A binder for this bacterial lysozyme has to fit a chemically mixed surface, where charged side chains, aromatic rings and exposed backbone lie close together on helices and loops. Covering any polar group there strips away its water, so the problem is to offer enough hydrogen bonding, charge pairing and close packing in return. The structures described here are computed, as is every effect on binding; nothing is measured by experiment.

The target sequence is: MDFSAKGQDLLKQIESLRLKPYNDQTGQDISSWVRGATIGYGHLILQNEWDVYKNGITKAQAEQLFADDSVPYVNGVNGGLKVEVQQHQFDAMVILTYNIGVPNFLSSSALKLINDPNAQTNYSSLESAWKAWNRSQGRVTQGLINRRNAEWKIYSQGIYETW

The starting design, a 63-residue minibinder, is: MYILELYDQEERRWKEVSLDELYSIGESGQYQPEVYLDSDGNIIGAEFYYRASDDPFYRLRRV

Modelled complex:
């Protein structure tokens, strides 16, 4: 399945466009590479890529980076699914995977329950397995709670709302 | 001899995964590596950070 335009538009609204390199932890523009250097719609700048991005990018370049960066997440979700799903369910899984990463998605109790509703997991429901992905730096954060709730509305109801 | 481990956030522990995932880590372009060398320049370990995360998602260690 492909990531829908509706899902892409929602994810781009949330990831916030930046045309100049910035420090993801401080939100401030940077003039030299630091760990966590970021550009576009949340694209990580590796240290060896700094010369490519140091002077910024255009919106068209940011759109292409987003499209290219989405491919591994779309491929990851397709590769992990063993059942047919609706488009809004697929989009929710891609949005989740964009945040938690492909390896976490592929090993998740959420994917196990999507593929087999009778799977034995530590969670009583798919909703609880999905919403358990709410920690950053070892702590539950309101931002991740809000994101999981919005993703769950997409998955369960087909409602695409910002968070 | 090296083993690659993924931090399982649901079980809150490191789990061994296939070394083939090193290829996927590199191809994604979204992991920042931190490599550890001995005095002779040989790799003794590495950590891989997803995007701007503060904690590594993967670690490589020599056994």
């Amino acid at each position: 399945m492909d990531f829908s335009a509706k899902g892409q538009d929602l994810l781009k609204q949330i990831e916030s466009l930046r045309l100049k390199p910035y420090n993801d932890q401080t939100g401030q523009d940077i003039s030299s590479w630091v760990r966590g250097a970021t550009i576009g719609y949340g694209h990580l700048i590796l240290q060896n890529e700094w010369d490519v991005y140091k002077n910024g990018i255009t919106k068209a370049q940011a759109e292409q980076l987003f499209a290219d960066d989405s491919v591994p997440y779309v491929n990851g979700v397709n590769g992990g699914l063993k059942v047919e799903v609706q488009q809004h369910q697929f989009d929710a899984m891609v949005i989740l995977t964009y945040n938690i990463g492909v390896p976490n998605f592929l090993s998740s109790s959420a994917l196990k329950l999507i593929n087999d509703p009778n799977a034995q997991t530590n969670y009583s429901s798919l909703e609880s397995a999905w919403k358990a992905w709410n920690r950053s730096q070892g702590r539950v954060t309101q931002g991740l709670i809000n994101r999981r709730n919005a993703e769950w509305k997409i998955y369960s109801q087909g409602i695409y709302e910002t968070w | 001899m090296y083993i690659l481990e993924l931090y399982d956030q649901e079980e809150r522990r490191w789990k061994e995964v296939s070394l083939d995932e090193l290829y996927s880590i590199g191809e994604s372009g979204q992991y920042q590596p931190e490599v550890y060398l001995d005095s002779d320049g040989n790799i003794i370990g590495a950590e891989f950070y997803y995007r701007a995360s503060d904690d590594p998602f993967y670690r490589l260690r020599r056994v």

Each mutant is made from the best design so far, called the baseline, and is compared with it.

For Q9E, the predicted change in binding is a large decrease. Gln9 sits in a binder loop and rests against the target's Trp133. Glutamate has almost the same shape but carries a charge, and the mutant cannot be placed reliably on the target. One possible reason is the cost of dehydrating a carboxylate beside an aromatic ring.

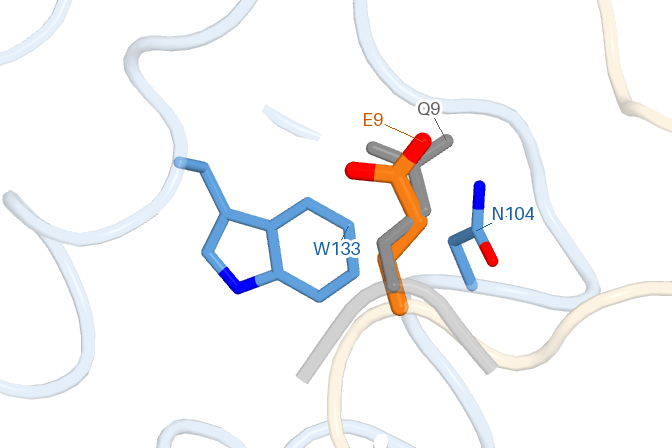
Q9E is overlaid on the baseline pose near Asn104 and Trp133, with the old side chain gray, the new one orange and target residues blue. Each close-up shows one of several predicted models, with close polar atoms joined by dashes; some don't hold up in repeat predictions, and the text doesn't count them.

With R51W, affinity for the target will probably fall steeply. From its loop, the binder's Arg51 hydrogen-bonds to the target's Gly42 backbone and to Tyr73, and lies against Tyr98. Tryptophan leaves no dependable binding arrangement, which suggests that a rigid, neutral ring cannot stand in for arginine's flexible reach and charged, hydrogen-donating tip.

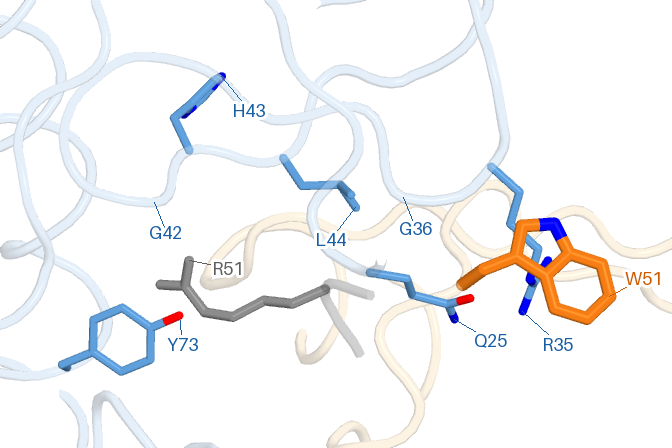
R51W is overlaid on the baseline pose near target residues Arg35, Gly42 and Tyr73.

When the binder carries E10R, predicted affinity is far below the baseline. The loop residue Glu10 touches the target's Ser108 and Trp133, and hydrogen-bonds to Trp133 and to the side chain and backbone of Ser109. A carboxylate accepts hydrogen bonds whereas arginine donates them, a reversal that may explain why this mutant's placement is uncertain.

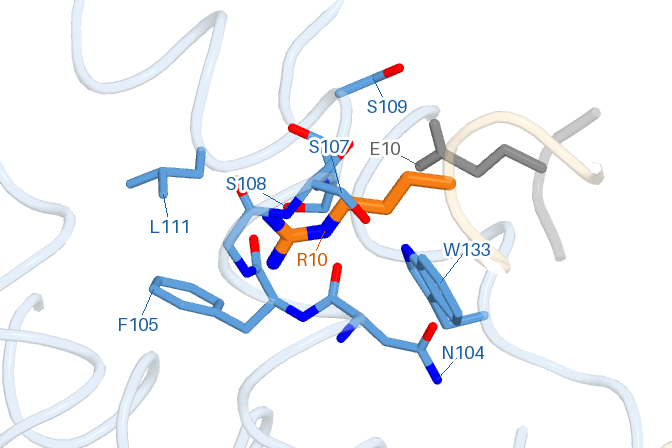
E10R is overlaid on the baseline pose beside target residues Ser108, Ser109 and Trp133.

Binding is next examined for Q30Y with E34Q, and the computed result is a loss. In a binder loop, Gln30 contacts the target's Leu44 and bonds to its backbone; Tyr30 instead bonds to the Asp69 backbone and lies against Asp69, Pro72 and Tyr73. On binder strand 3, Glu34 forms a salt bridge with the target's Arg35, whereas neutral Gln34 finds no lasting partner. Losing that charge pair is a plausible cost, but contacts also shift elsewhere, and neither mutation is tested alone.

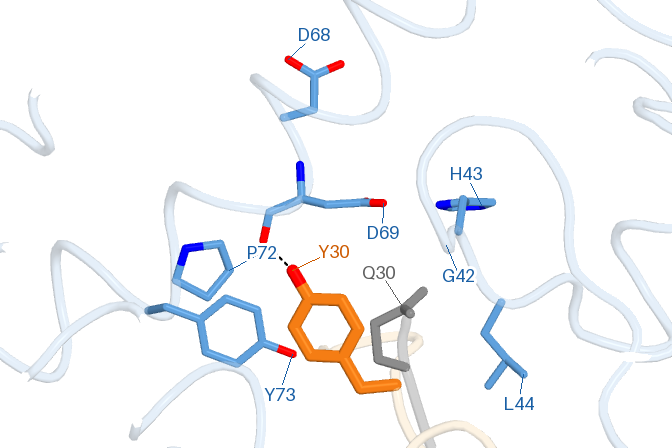
Q30Y is shown with target residues Leu44, Asp69, Pro72 and Tyr73.

The modelled effect of E10M on binding is a decrease. Methionine has the length to pack where the binder's Glu10 does, but its sulfur is a poor partner for the hydrogen-bond donors of the target's Ser109 and Trp133. No trustworthy pose emerges. The loss is milder than with arginine, though it still suggests that filling the space is insufficient.

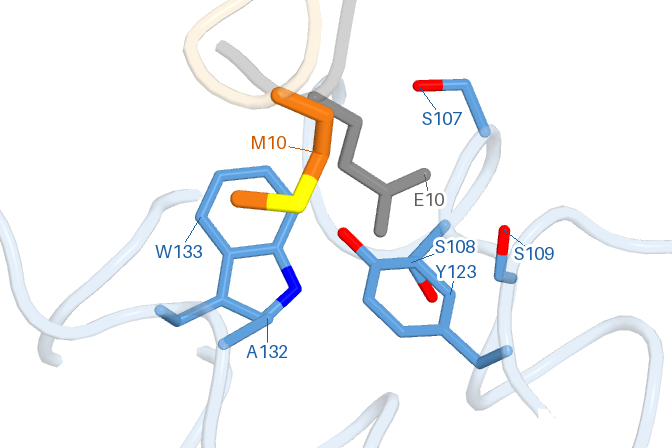
E10M is shown with target residues Ser108, Ser109, Tyr123 and Trp133.

In the event of Y50E, affinity is expected to drop sharply. Tyr50, on binder strand 4, lies against the target's Tyr73 and Gly101 and hydrogen-bonds to Tyr73 and the Tyr98 backbone. With glutamate, the binder's position becomes unclear. The likely difficulty is that a broad ring is removed and a charge is introduced among uncharged neighbours.

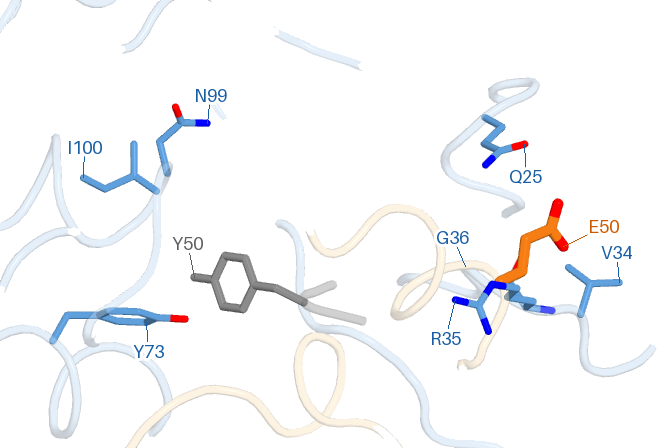
Y50E is overlaid on the baseline pose near target residues Tyr73, Asn99 and Ile100.

With Q32M and R51M together on the binder, computed affinity is greatly reduced. Gln32, on strand 3, normally leans on the target's Trp33, while Arg51 bonds to the target's Gly42 and Tyr73. The mutant has no reliable pose from which to read new contacts. Methionine's lack of a charged tip would fit the R51W result, but Q32M may contribute too.

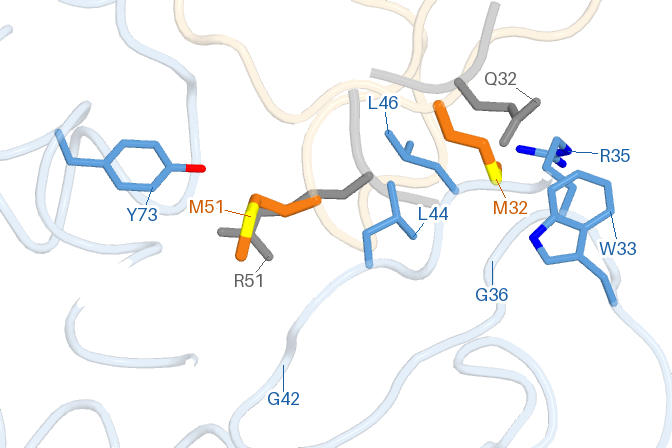
Q32M and R51M are shown with target residues Trp33, Arg35, Gly42 and Tyr73.

For the R12W mutant, the binding prediction comes out about level with the baseline. Arg12, on binder strand 2, sits close to the target's Arg135, another positive charge. Tryptophan removes that pairing and settles against Arg135. Elsewhere, binder Glu10 and Tyr50 gain contact with target Tyr123 and Ile100, respectively, while binder Leu6 leaves Pro103. These changes may cancel or simply matter little, and the mutation is not kept.

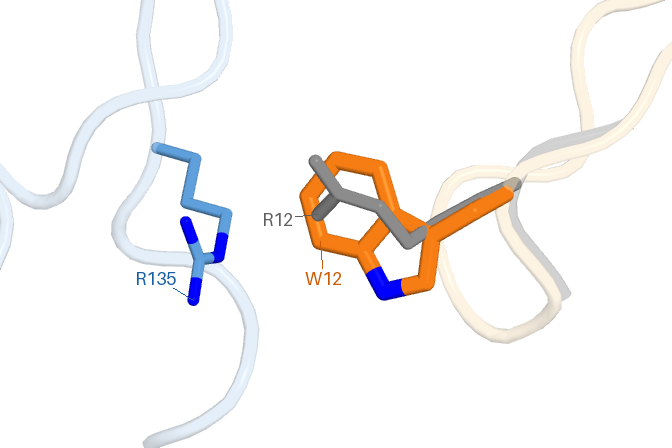
R12W is shown beside the target's Arg135.

For Q32H, the predicted change in binding is essentially none. Histidine keeps glutamine's contact with the target's Trp33 and also reaches Arg35, which gains a hydrogen bond to the backbone of the binder's Ser53. The contacts do not explain why these additions bring no benefit. The starting design remains the baseline.

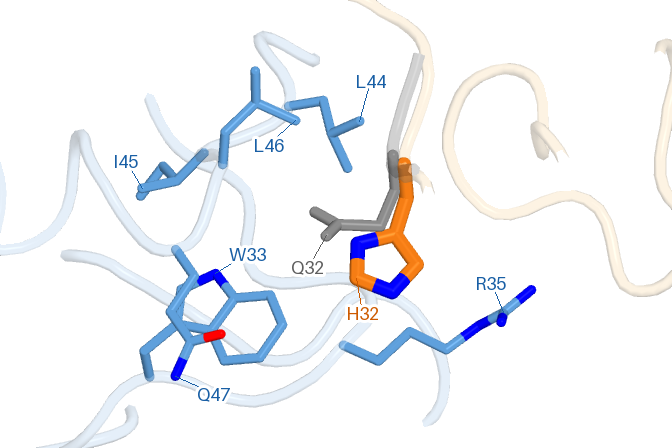
Q32H is shown with target residues Trp33, Arg35 and Leu44.

With G29W, affinity will probably decrease. Gly29, in a binder loop, only grazes the target's Leu44 and Leu46. Although leucines can be good neighbours for an indole ring, the mutant has no well-defined place on the target. There may be too little room, or the loop may need the backbone freedom of glycine.

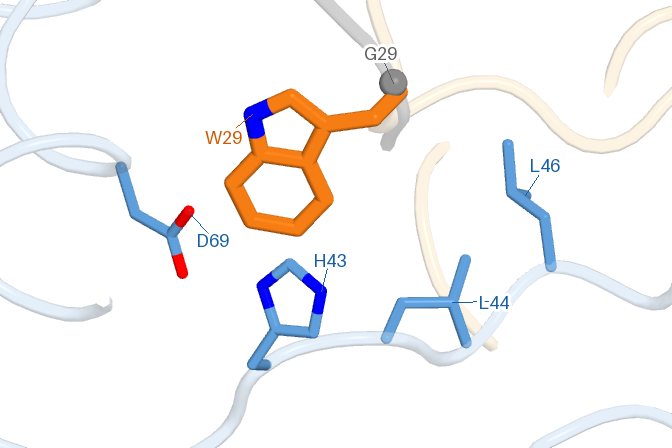
G29W is shown with target residues His43, Leu44, Leu46 and Asp69.

Putting Q9E and R51I on the binder leaves modelled affinity far below the baseline. The former again brings a charge to the position beside the target's Trp133, and the latter gives a short, branched side chain that cannot reproduce arginine's bonds to the target's Gly42 and Tyr73. The resulting pose is unreliable. Since Q9E alone is already very damaging, this says little about isoleucine itself.

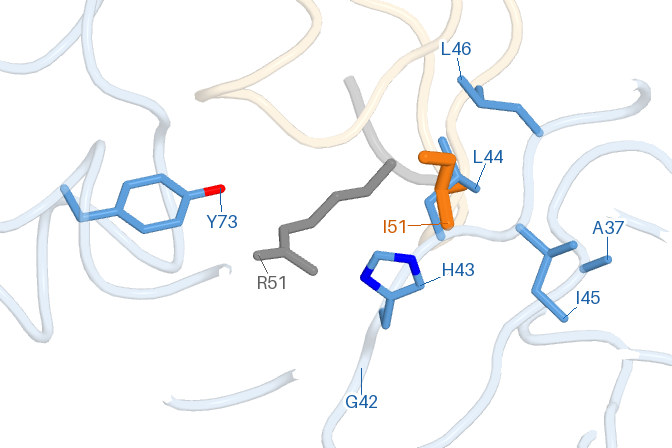
R51I is overlaid on the baseline pose near target residues Gly42, Leu44 and Tyr73.

When binding is computed for E10N with G29L, the result is a large loss. Asparagine offers the target's Ser109 and Trp133 a shorter, uncharged partner, while leucine adds bulk where glycine just brushes the target's Leu44 and Leu46. No convincing complex is found. Both binder positions have been sensitive individually, so either mutation or both could be responsible.

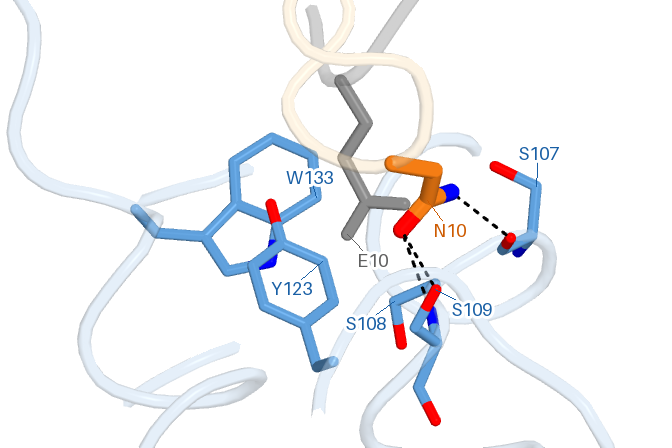
E10N is shown with target residues Ser108, Ser109 and Trp133.

The predicted effect of L6F on binding is an increase. Leu6, on binder strand 1, rests on the target's Pro103; phenylalanine preserves that contact and extends it to Asn104. Aromatic faces often sit well against proline rings, and the broader side chain probably covers this helical patch more fully. L6F is carried forward into the new baseline.

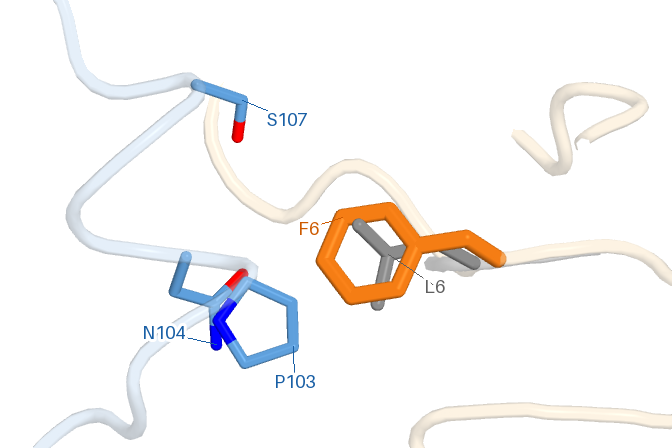
L6F is shown with target residues Pro103, Asn104 and Ser107.

In the event of Y49D, affinity is expected to weaken greatly. Tyr49, on binder strand 4, lies against the target's Arg35. Aspartate might seem a natural partner for arginine, yet the mutant cannot be positioned with confidence. It may be too short to form a useful salt bridge, and it gives up the flat surface on which arginine can rest.

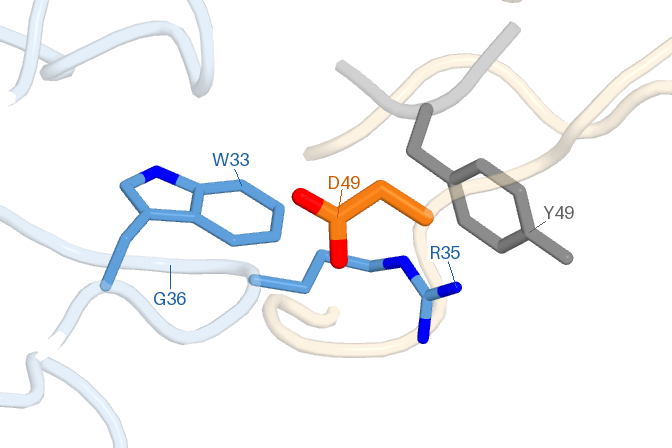
Y49D is overlaid on the baseline pose beside target residues Trp33, Arg35 and Gly36.

With E10V on the binder, predicted affinity is much lower than the baseline. Here Glu10 touches the target's Ser108, Ser109 and Trp133 and still bonds to the Ser109 side chain and backbone. Valine's side chain can make no such bonds, and the binding geometry becomes doubtful. Together with the other replacements at this position, this points to a need for the carboxylate.

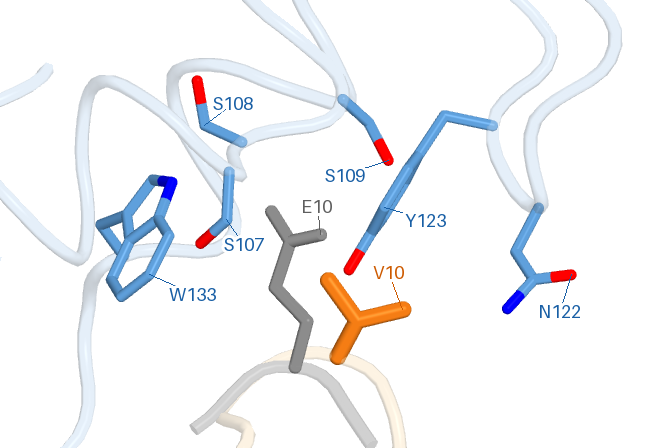
E10V is shown with target residues Ser108, Ser109, Tyr123 and Trp133.

Binding is then examined for D54L, and the computed result is a gain. Asp54, in a binder loop, touches and hydrogen-bonds to the target's Gln137. Leucine gives up the bond but fits against both Gln25 and Gln137. Meanwhile, the binder's Gln32 leaves the target's Trp33 and Gln47 backbone for Leu44. Glutamines have nonpolar stems, and covering these may be worth more than a hydrogen bond that must compete with water. D54L joins L6F in the baseline.

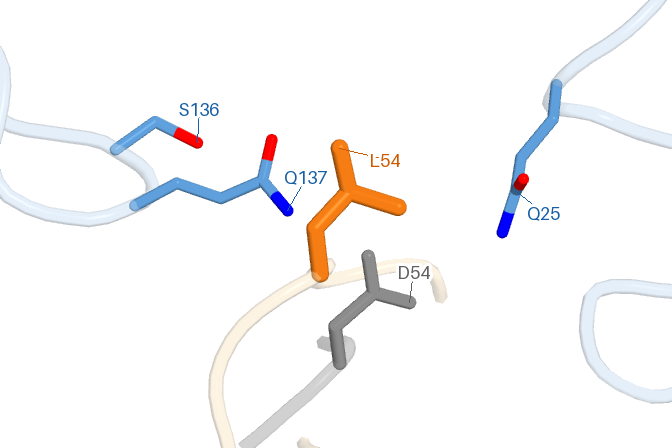
D54L is shown with target residues Gln25, Ser136 and Gln137.

For Y50F with F57Q, the modelled change in binding is an increase. Phe50 loses tyrosine's hydrogen bonds, but stays against the target's Tyr73, Ile100 and Gly101 and adds packing with Tyr98. On binder strand 5, Phe57 hardly reaches the target's Ile100 and Asn104, whereas Gln57 hydrogen-bonds to the Ile100 backbone. The binder's Arg51 also gains a salt bridge with the target's Glu15 and a bond to the Tyr98 backbone. The hydroxyl at position 50 thus appears dispensable in this setting, although neither mutation can be credited separately. Both are carried forward.

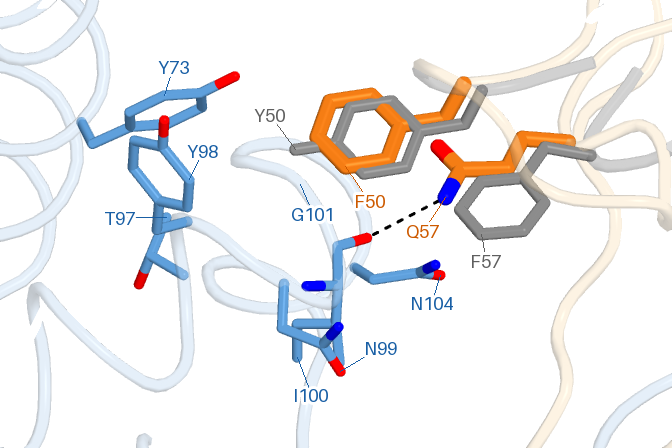
Y50F and F57Q are shown with target residues Tyr73, Tyr98, Ile100 and Gly101.

With Q9L and L54S, affinity will probably decrease a great deal. Leu9 rests on the target's Trp133 as glutamine does, but Ser54 loses leucine's packing on the target's Gln25 and scarcely meets Gln137. Among other shifts, the binder's Arg51 loses its salt bridge to Glu15, and new hydrogen bonds elsewhere evidently do not compensate. Lost packing at position 54 would agree with D54L, though Q9L may share the blame. Neither mutation is kept.

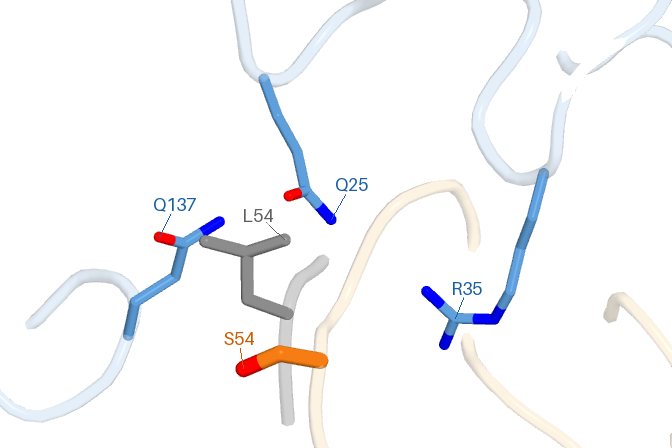
L54S is shown with target residues Gln25, Arg35 and Gln137.

The best design overall combines L6F, Y50F, D54L and F57Q. It is predicted to bind far better than the starting design, and its interface is modelled with confidence.

Its sequence is: MYILEFYDQEERRWKEVSLDELYSIGESGQYQPEVYLDSDGNIIGAEFYFRASLDPQYRLRRV

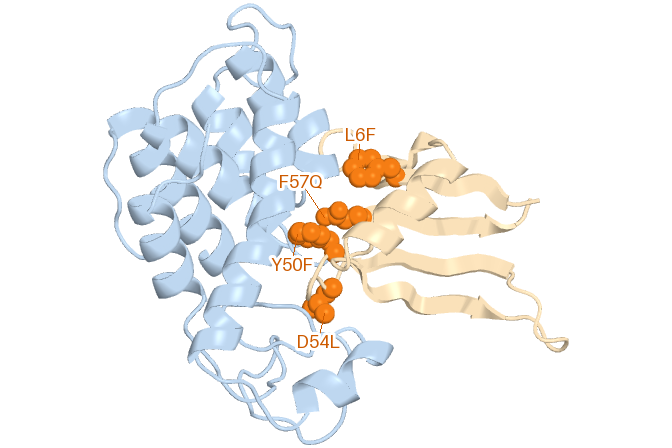
The whole final complex is shown with the target pale blue, the binder pale orange and the side chains that differ from the start as orange spheres.

Against this lysozyme, the predictions favor a binder that combines precisely placed charges with broad packing surfaces. Position 10 calls for glutamate, which accepts hydrogen bonds from the target's Ser109 beside Trp133. Position 51 calls for arginine, which reaches the target's Glu15 and the backbone of Gly42 and Tyr98. The target's Arg35 is met by the ring of binder Tyr49 and the charge of Glu34, although the support for Glu34 comes only from a double mutant.

Around these, the predictions favor phenylalanine at binder position 6 over the target's Pro103 and Asn104, an aromatic ring at 50 among Tyr73, Tyr98 and Ile100, and leucine at 54 against Gln25 and Gln137. Glutamine at 57, bonding to the target's Ile100 backbone, is favored in combination with Phe50. Binder positions 12 and 32 appear more forgiving, accepting tryptophan and histidine, respectively, with little predicted change.

The predictions argue against acidic side chains at binder positions 9, 49 and 50, bulk in place of Gly29, and replacement of Glu10 or Arg51. They also caution against judging a side chain by its hydrogen bonds alone: the favored design does without those of Tyr50 and Asp54, yet keeps the ones that tie Glu10 to the target's Ser109.